# Minibinder mutations against regucalcin

The target is regucalcin from Alphaproteobacteria.

Target sequence: MVEIECVVDCKNVLGEGPVWCPVENALYWVDIKGKSINRYKPATGDVETWPVDEEPGSIALRRGGGLMVAFYGGFRSYDLDTGTSETIHDIEAETPRSRLNDGRCDRQGRFWAGSMDDLMEEPLGGLYRLDADLSVHKAESNIICSNSLAFSPDGATMYYADLGIDTIWAYDLDTESGEIANRRVFASTKDMQGRPDGSAVDTEGYLWNAMWDGWCLARWAPDGTLERTIELPVQRPTCPMFGGDNLDTIYLTCASIFLSDADLAKQPQAGGVFTITGTGATGLPEPRFAG

Starting binder: MDERLLEQFDEYFEKYKEMGISPEEALRRMLTKFKRNGGITDEEAKRYLKEFQELRREDPDFTLTDFLKILEDRGVNLSRFPII

Modelled complex:
Amino acid sequence: MVEIECVVDCKNVLGEGPVWCPVENALYWVDIKGKSINRYKPATGDVETWPVDEEPGSIALRRGGGLMVAFYGGFRSYDLDTGTSETIHDIEAETPRSRLNDGRCDRQGRFWAGSMDDLMEEPLGGLYRLDADLSVHKAESNIICSNSLAFSPDGATMYYADLGIDTIWAYDLDTESGEIANRRVFASTKDMQGRPDGSAVDTEGYLWNAMWDGWCLARWAPDGTLERTIELPVQRPTCPMFGGDNLDTIYLTCASIFLSDADLAKQPQAGGVFTITGTGATGLPEPRFAG
Amino acid sequence: MDERLLEQFDEYFEKYKEMGISPEEALRRMLTKFKRNGGITDEEAKRYLKEFQELRREDPDFTLTDFLKILEDRGVNLSRFPII
Repeated sequence: MVEIECVVDCKNVLGEGPVWCPVENALYWVDIKGKSINRYKPATGDVETWPVDEEPGSIALRRGGGLMVAFYGGFRSYDLDTGTSETIHDIEAETPRSRLNDGRCDRQGRFWAGSMDDLMEEPLGGLYRLDADLSVHKAESNIICSNSLAFSPDGATMYYADLGIDTIWAYDLDTESGEIANRRVFASTKDMQGRPDGSAVDTEGYLWNAMWDGWCLARWAPDGTLERTIELPVQRPTCPMFGGDNLDTIYLTCASIFLSDADLAKQPQAGGVFTITGTGATGLPEPRFAG
Repeated sequence: MDERLLEQFDEYFEKYKEMGISPEEALRRMLTKFKRNGGITDEEAKRYLKEFQELRREDPDFTLTDFLKILEDRGVNLSRFPII
């Protein structure tokens, strides 16, 4: 029996980028528009919040400690002990209205992050791969809103969406080089309520996608067929992440941005962090950034 | 009125202002998004734009956010506004 629970009843404006840390037994996530990095420890209920000066789009845990963060204007390291950041790369500096958004490490520890038009009007964004040597490589252009970065269990398929055109793509990923090829439509969401936000992959290779404005988490088979949906008590789910001791708990971020008081009355825990249990699915350990 | 929601729209519209886009053009772009998301019809979008233009001619200090309050009072679902 699927059970859905709000485990952090916070009011994230735009909660995103959940990452499970099995060493700490903790969930990290960001509030992009609220400008914070956050950590929740299920065993104690403790929540810690680091306010930041720049919108954090997504995060990766680093193998050597600390975070790599895809901030609005680029990749920056972040030291959780001091609360300070250092620039690694500025991204799209000539396009000030674009920002980094969704990001995720591949199985080899490269940090992929994509950008978007912060106004959601023009295809100003791209997709970037940050390698362990801290070099940056642009892999896609002409993207309205980067989302749904996720990797198959063997690491040889990359999923990536442009939310602005209701499309989830799949690519072949050369696991040694990090190069992608053979982009194809994996799924179109144009006939569904909602739009494709963040994703995570389970051990059977199914893609779990949060449907922004869709009130659901969608589970897609590896062949692109919709296997099922899980109804959610929030309109704007943003990104799932498998966590817990056995990786069988889905943690889910969501957004409260642009919801009126009337909307919030119908979804009083909007912007919270949720768990979804009893799905029968198990996730994979989230890779750390190798650099 | 929801002050949190108003602040979110004000912040969003400041980006148009920084680009040199007029409030009227910003509203036109926003109404196109509302129409795409099924929140309003083509006829409603044209009417709302004309109304805003008339209000701005009479009061140049009348804001986009002021107009959104009017639309919300008429039952327009602002939650269908596109993502940031």

All structures and outcomes here are computed predictions, plausible but untested by experiment.

## R4→K/S79→N

Here R4→K/S79→N lowers predicted binding. In the starting binder, R4 in helix 1 hydrogen-bonds to the backbone of target L259, while loop residue S79 bonds to target Q235 and, through its own backbone, R236. The mutant cannot be placed reliably on the target, so its contacts offer no explanation, and neither mutation can be blamed alone. The starting design remains the current lead.

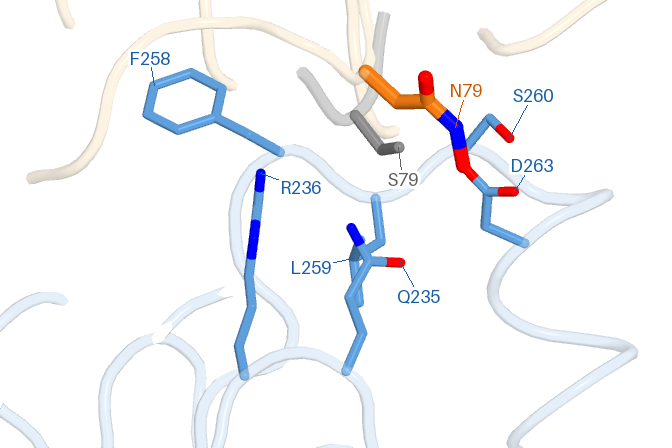
S79→N near target Q235, R236 and F258, with the old side chain gray, the new one orange and target residues blue. Throughout, dashed lines are the polar contacts of just the one model drawn; only those that persist from model to model count as bonds in the text.

## F81→L

F81→L looks like a non-event for predicted binding. The binder's loop residue F81 rests against target F258, whereas leucine makes no lasting contact. Neighbouring binder P82 takes over the packing against F258, which may compensate. The mutation is not kept.

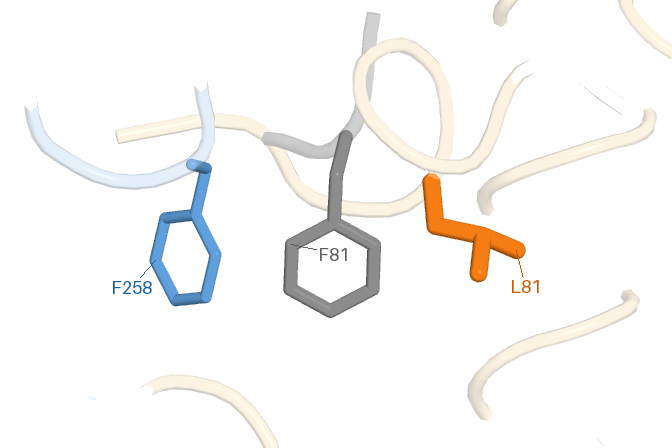
F81→L beside target F258.

## D2→E

Mutant D2→E shows essentially no change in predicted affinity. Either acid in this N-terminal loop touches target D261 and hydrogen-bonds to its backbone, and either puts a negative charge close to that of D261. The extra methylene apparently alters neither attraction nor repulsion. The current lead keeps D2.

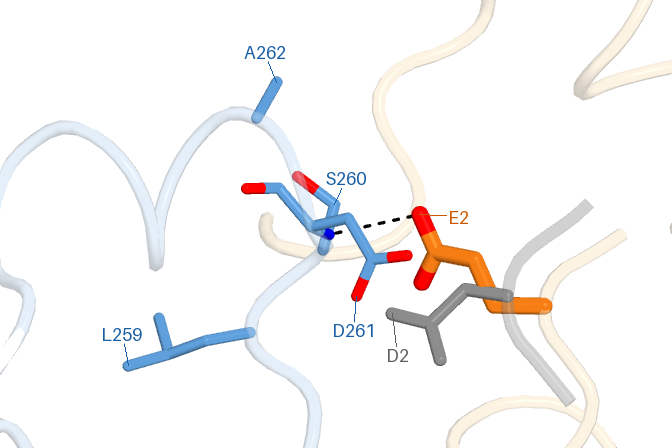
D2→E with target S260, D261 and A262.

## P82→L

With P82→L, modelled affinity improves. Proline in the binder's C-terminal loop has no stable partner on the target. Leucine reaches target F258, while binder F81 loses its contact there. A larger, flexible hydrophobic side chain may fit the ring better, although freeing the backbone from proline could also matter. This mutant becomes the current lead.

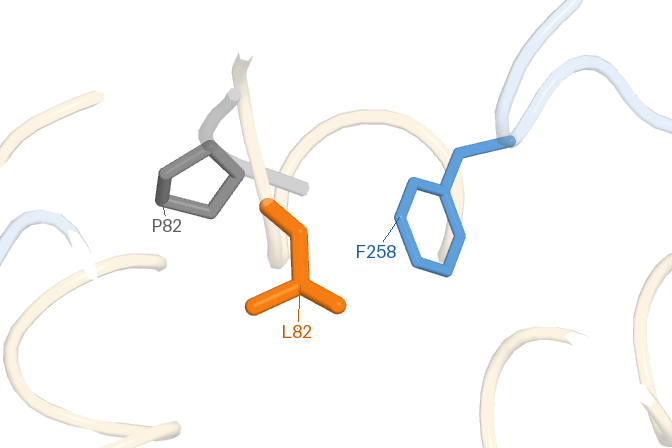
P82→L beside target F258.

## F81→I/I84→P

Built from the current lead, F81→I/I84→P is predicted to be the stronger binder. I81 meets target F258, which F81 had left. At the binder's C-terminus, I84 lay against target L163 and W212; P84 lies against M120 and W212 and adds a backbone hydrogen bond to target R99.

The rest of the loop adjusts too. Binder L82 moves from target F258 to M120, and binder S79 gains hydrogen bonds to the backbone of target F258 and S260. The loop seems better seated on these hydrophobic side chains, but the credit cannot be divided between the mutations. Both are carried forward.

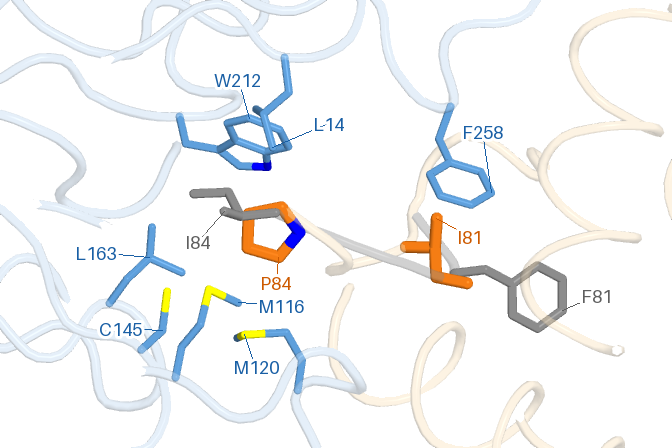
F81→I/I84→P among target M120, L163, W212 and F258.

## F9→R

Here F9→R sharply lowers predicted binding. F9 in helix 1 packs against target F258, which arginine only grazes. Binder I81 also loses F258, and S79 loses its bonds to the backbone of target F258 and S260. A new bond from binder Y12 to the backbone of target D118 does not make up for this. A charged group probably suits the aromatic patch poorly, and F9 stays.

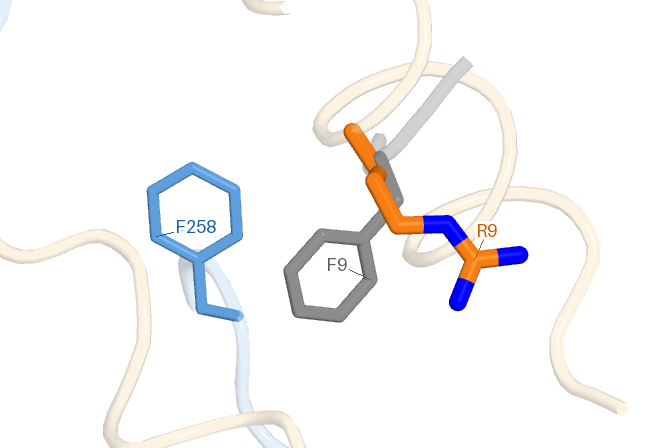
F9→R beside target F258.

## Y12→V

Y12→V comes out as a large gain for predicted binding. Y12 in helix 1 packs against target L119 and hydrogen-bonds to its backbone, while valine only brushes target L119 and F258. These local contacts do not explain the gain.

Elsewhere, binder I83 now touches target L119, and binder R36 bonds to the backbone of target G164, though it also nears the like charge of R195. Binder P84 loses its bond to target R99. Removing the bulky ring may let the surrounding interface settle better. This mutant becomes the current lead.

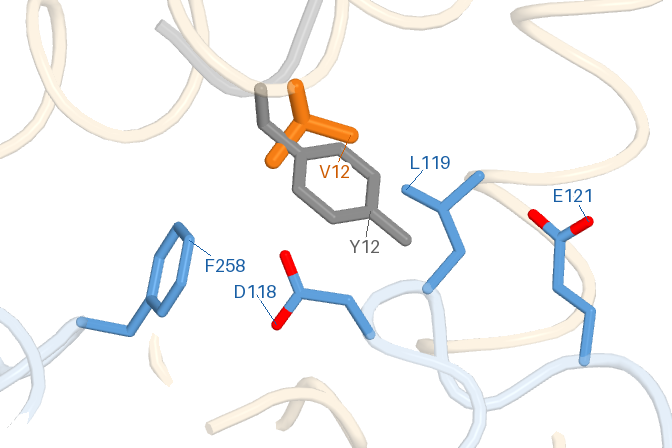
Y12→V with target D118, L119, E121 and F258.

## D2→A/R29→F

Mutant D2→A/R29→F shows a large loss in computed affinity. A2 still touches target D261, shedding both the backbone hydrogen bond and the charge repulsion. In helix 2, R29 forms a salt bridge with target E121 despite lying near target R97; phenylalanine keeps only the packing against E121.

Binder Y16 also stops packing against E121, and binder R36 loses bonds to target M120 and R195, although binder K33 and N37 gain bonds to those two. The lost salt bridge is a plausible cause, but this pair does not isolate it. Neither mutation is kept.

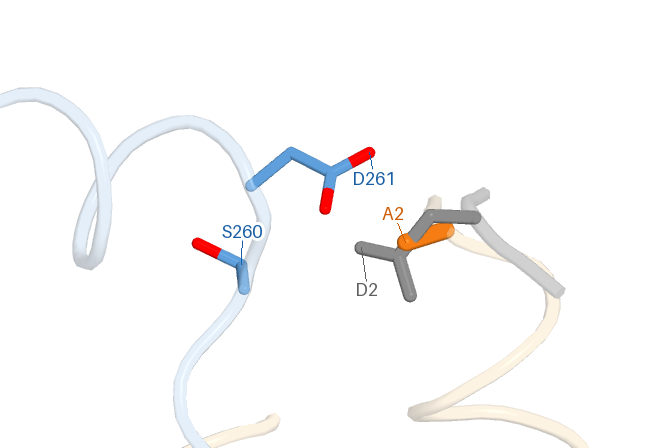
D2→A beside target S260 and D261.

## R29→Y

With R29→Y, modelled affinity worsens greatly. Tyrosine touches target E121 but has no positive charge to pair with it. Binder Y16 again loses its packing there, and binder R36 loses bonds to the backbone of target M120 and G164. The salt bridge appears to be worth more than relief from the repulsion with target R97. The current lead is unchanged.

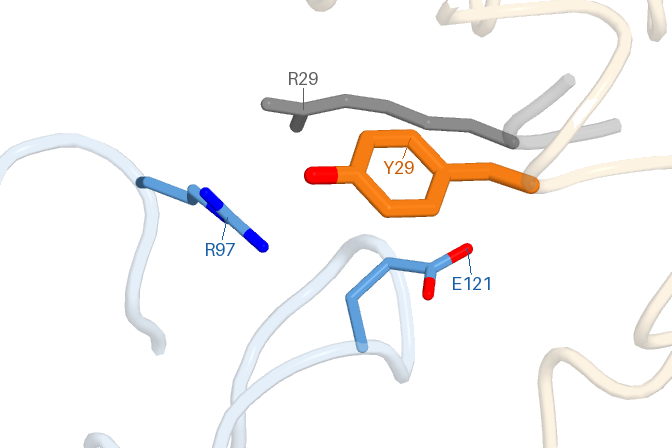
R29→Y with target R97 and E121.

## S79→Y

Made from the current lead, S79→Y is expected to be a far weaker binder. By now, binder S79 hydrogen-bonds to target R236, D263 and the backbone of F258 and S260, and it touches L259. Tyrosine merely leans on D263. Binder R36 and N37 also lose hydrogen bonds to the target. Both side chains carry a hydroxyl, but the ring is probably too large for the polar niche that serine fits. S79 is retained.

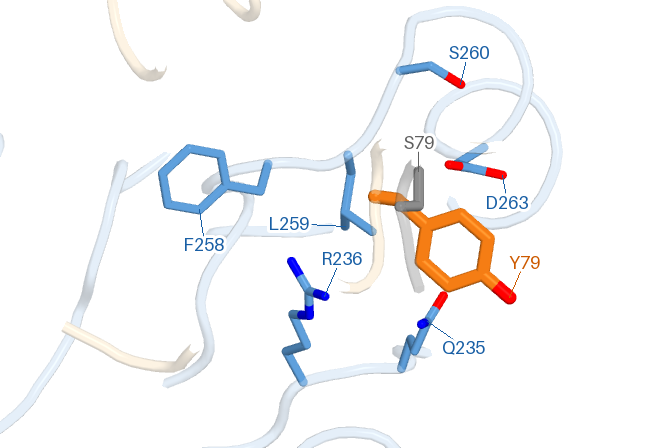
S79→Y among target R236, F258, L259, S260 and D263.

## R29→Q

Here R29→Q steeply lowers predicted binding. Glutamine stays against target E121 without a salt bridge. Binder Y16 and M19 lose packing against target E121 and L119 respectively, and binder R4 loses a salt bridge to target D261. A flexible polar residue fares poorly just as the aromatics do, which points to lost charge more than ring bulk. R29 stays.

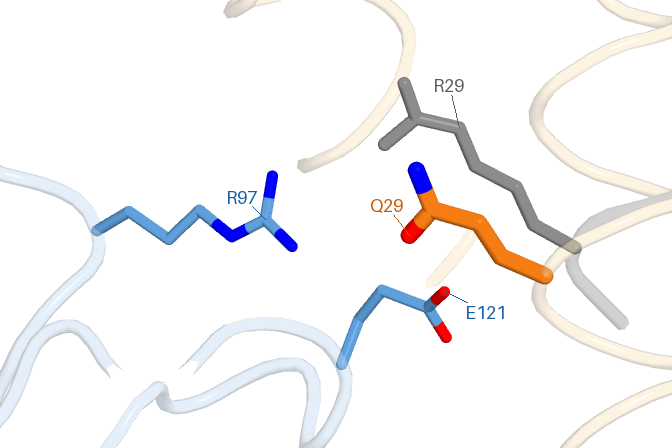
R29→Q with target R97 and E121.

## L82→P

Mutant L82→P, which restores the starting residue, shows a large loss in predicted affinity. Leucine spans target M120 and R195, while proline reaches only M120. Binder R36 loses its bonds to both, and binder N37 loses its bond to target D213. Leucine may help hold the loop and helix 2 against the target together, and it is retained.

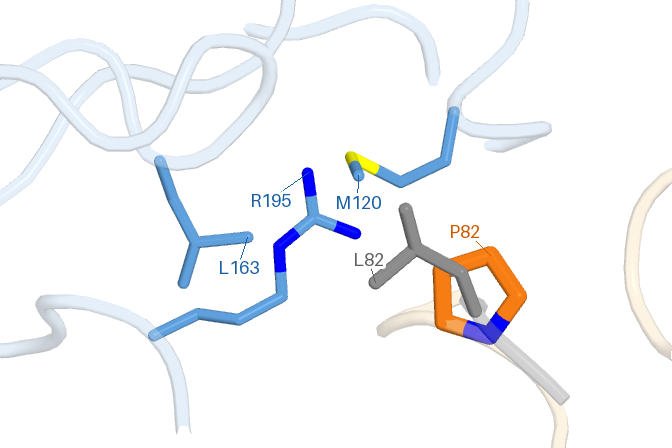
L82→P near target M120, L163 and R195.

## Q8→E/M19→F

With Q8→E/M19→F, both in helix 1, modelled affinity is much worse. E8 preserves glutamine's packing against target I257 and F258 and its bond to the F258 backbone. F19 keeps contact with target R97 but trades L119 for P96. Binder R36 loses its bond to target M120, and binder P84 leaves target M116. A charge beside hydrophobic residues or a rigid ring replacing methionine could each be costly, and the pair cannot tell them apart. Both are dropped.

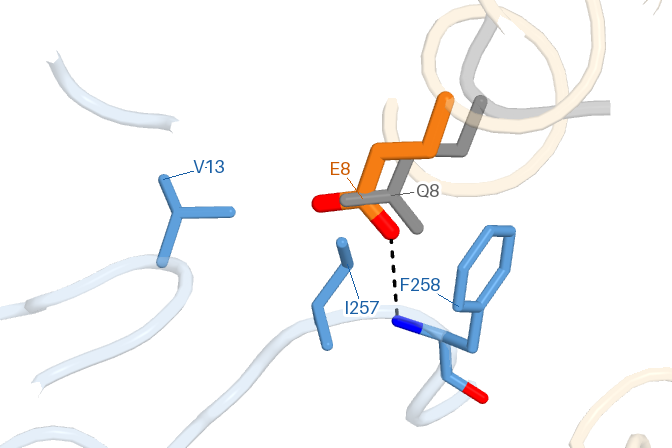
Q8→E with target V13, I257 and F258.

## K33→I

Derived from the current lead, K33→I is predicted to be much the weaker binder. K33 in helix 2 forms a salt bridge with target E121 and hydrogen-bonds to the backbone of target L119. Isoleucine, short and uncharged, makes no persistent contact. Binder R36 and N37 lose hydrogen bonds too, although P84 regains its bond to target R99. Lysine likely helps anchor the helix, and it stays.

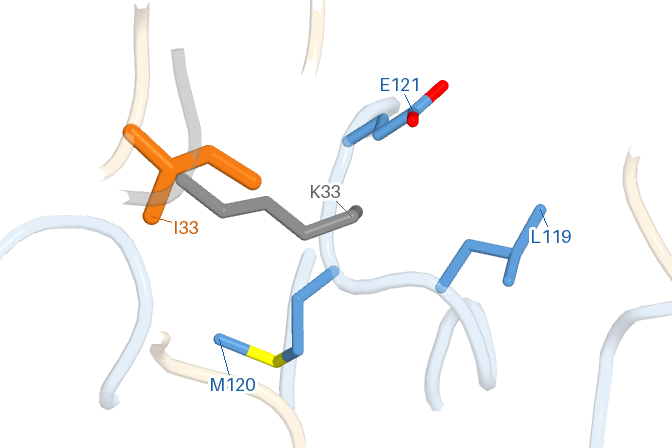
K33→I near target L119, M120 and E121.

## The resulting design

The best design carries Y12→V/F81→I/P82→L/I84→P. It is predicted to bind far better than the starting binder, and its interface is modelled with confidence.

Final binder: MDERLLEQFDEVFEKYKEMGISPEEALRRMLTKFKRNGGITDEEAKRYLKEFQELRREDPDFTLTDFLKILEDRGVNLSRILIP

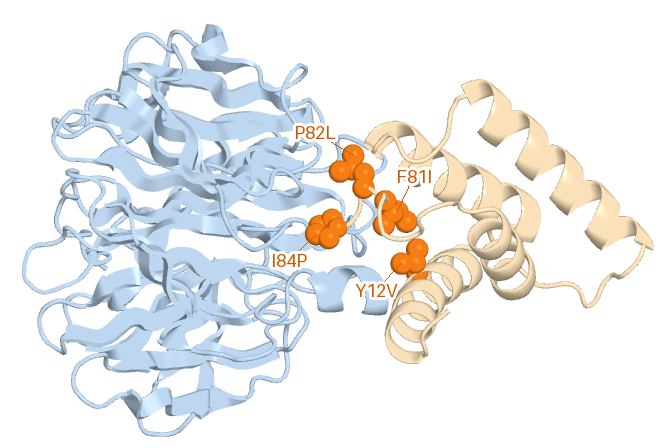
The whole complex, with the target pale blue, the binder pale orange and the side chains of Y12→V/F81→I/P82→L/I84→P as orange spheres.

## What this target wants from a binder

The predictions favor hydrophobic cover for target F258, supplied by binder L5, F9, I81 and I83. Around target M120 and W212, they favor leucine at binder position 82 and proline at 84, the latter tested only together with I81. They also favor long, positive side chains at binder positions 29 and 33 to pair with target E121, and a small hydrogen-bonding serine at 79. At binder position 12, compact valine is preferred to tyrosine despite making less direct contact.

The changes to avoid are a charged arginine at binder position 9, neutral residues at 29 or 33, a bulky ring at 79, proline at 82 and the Q8→E/M19→F pair. Many of the mutants predicted to be weaker also lose hydrogen bonds from binder R36 or N37, so each mutation is best judged across the whole interface.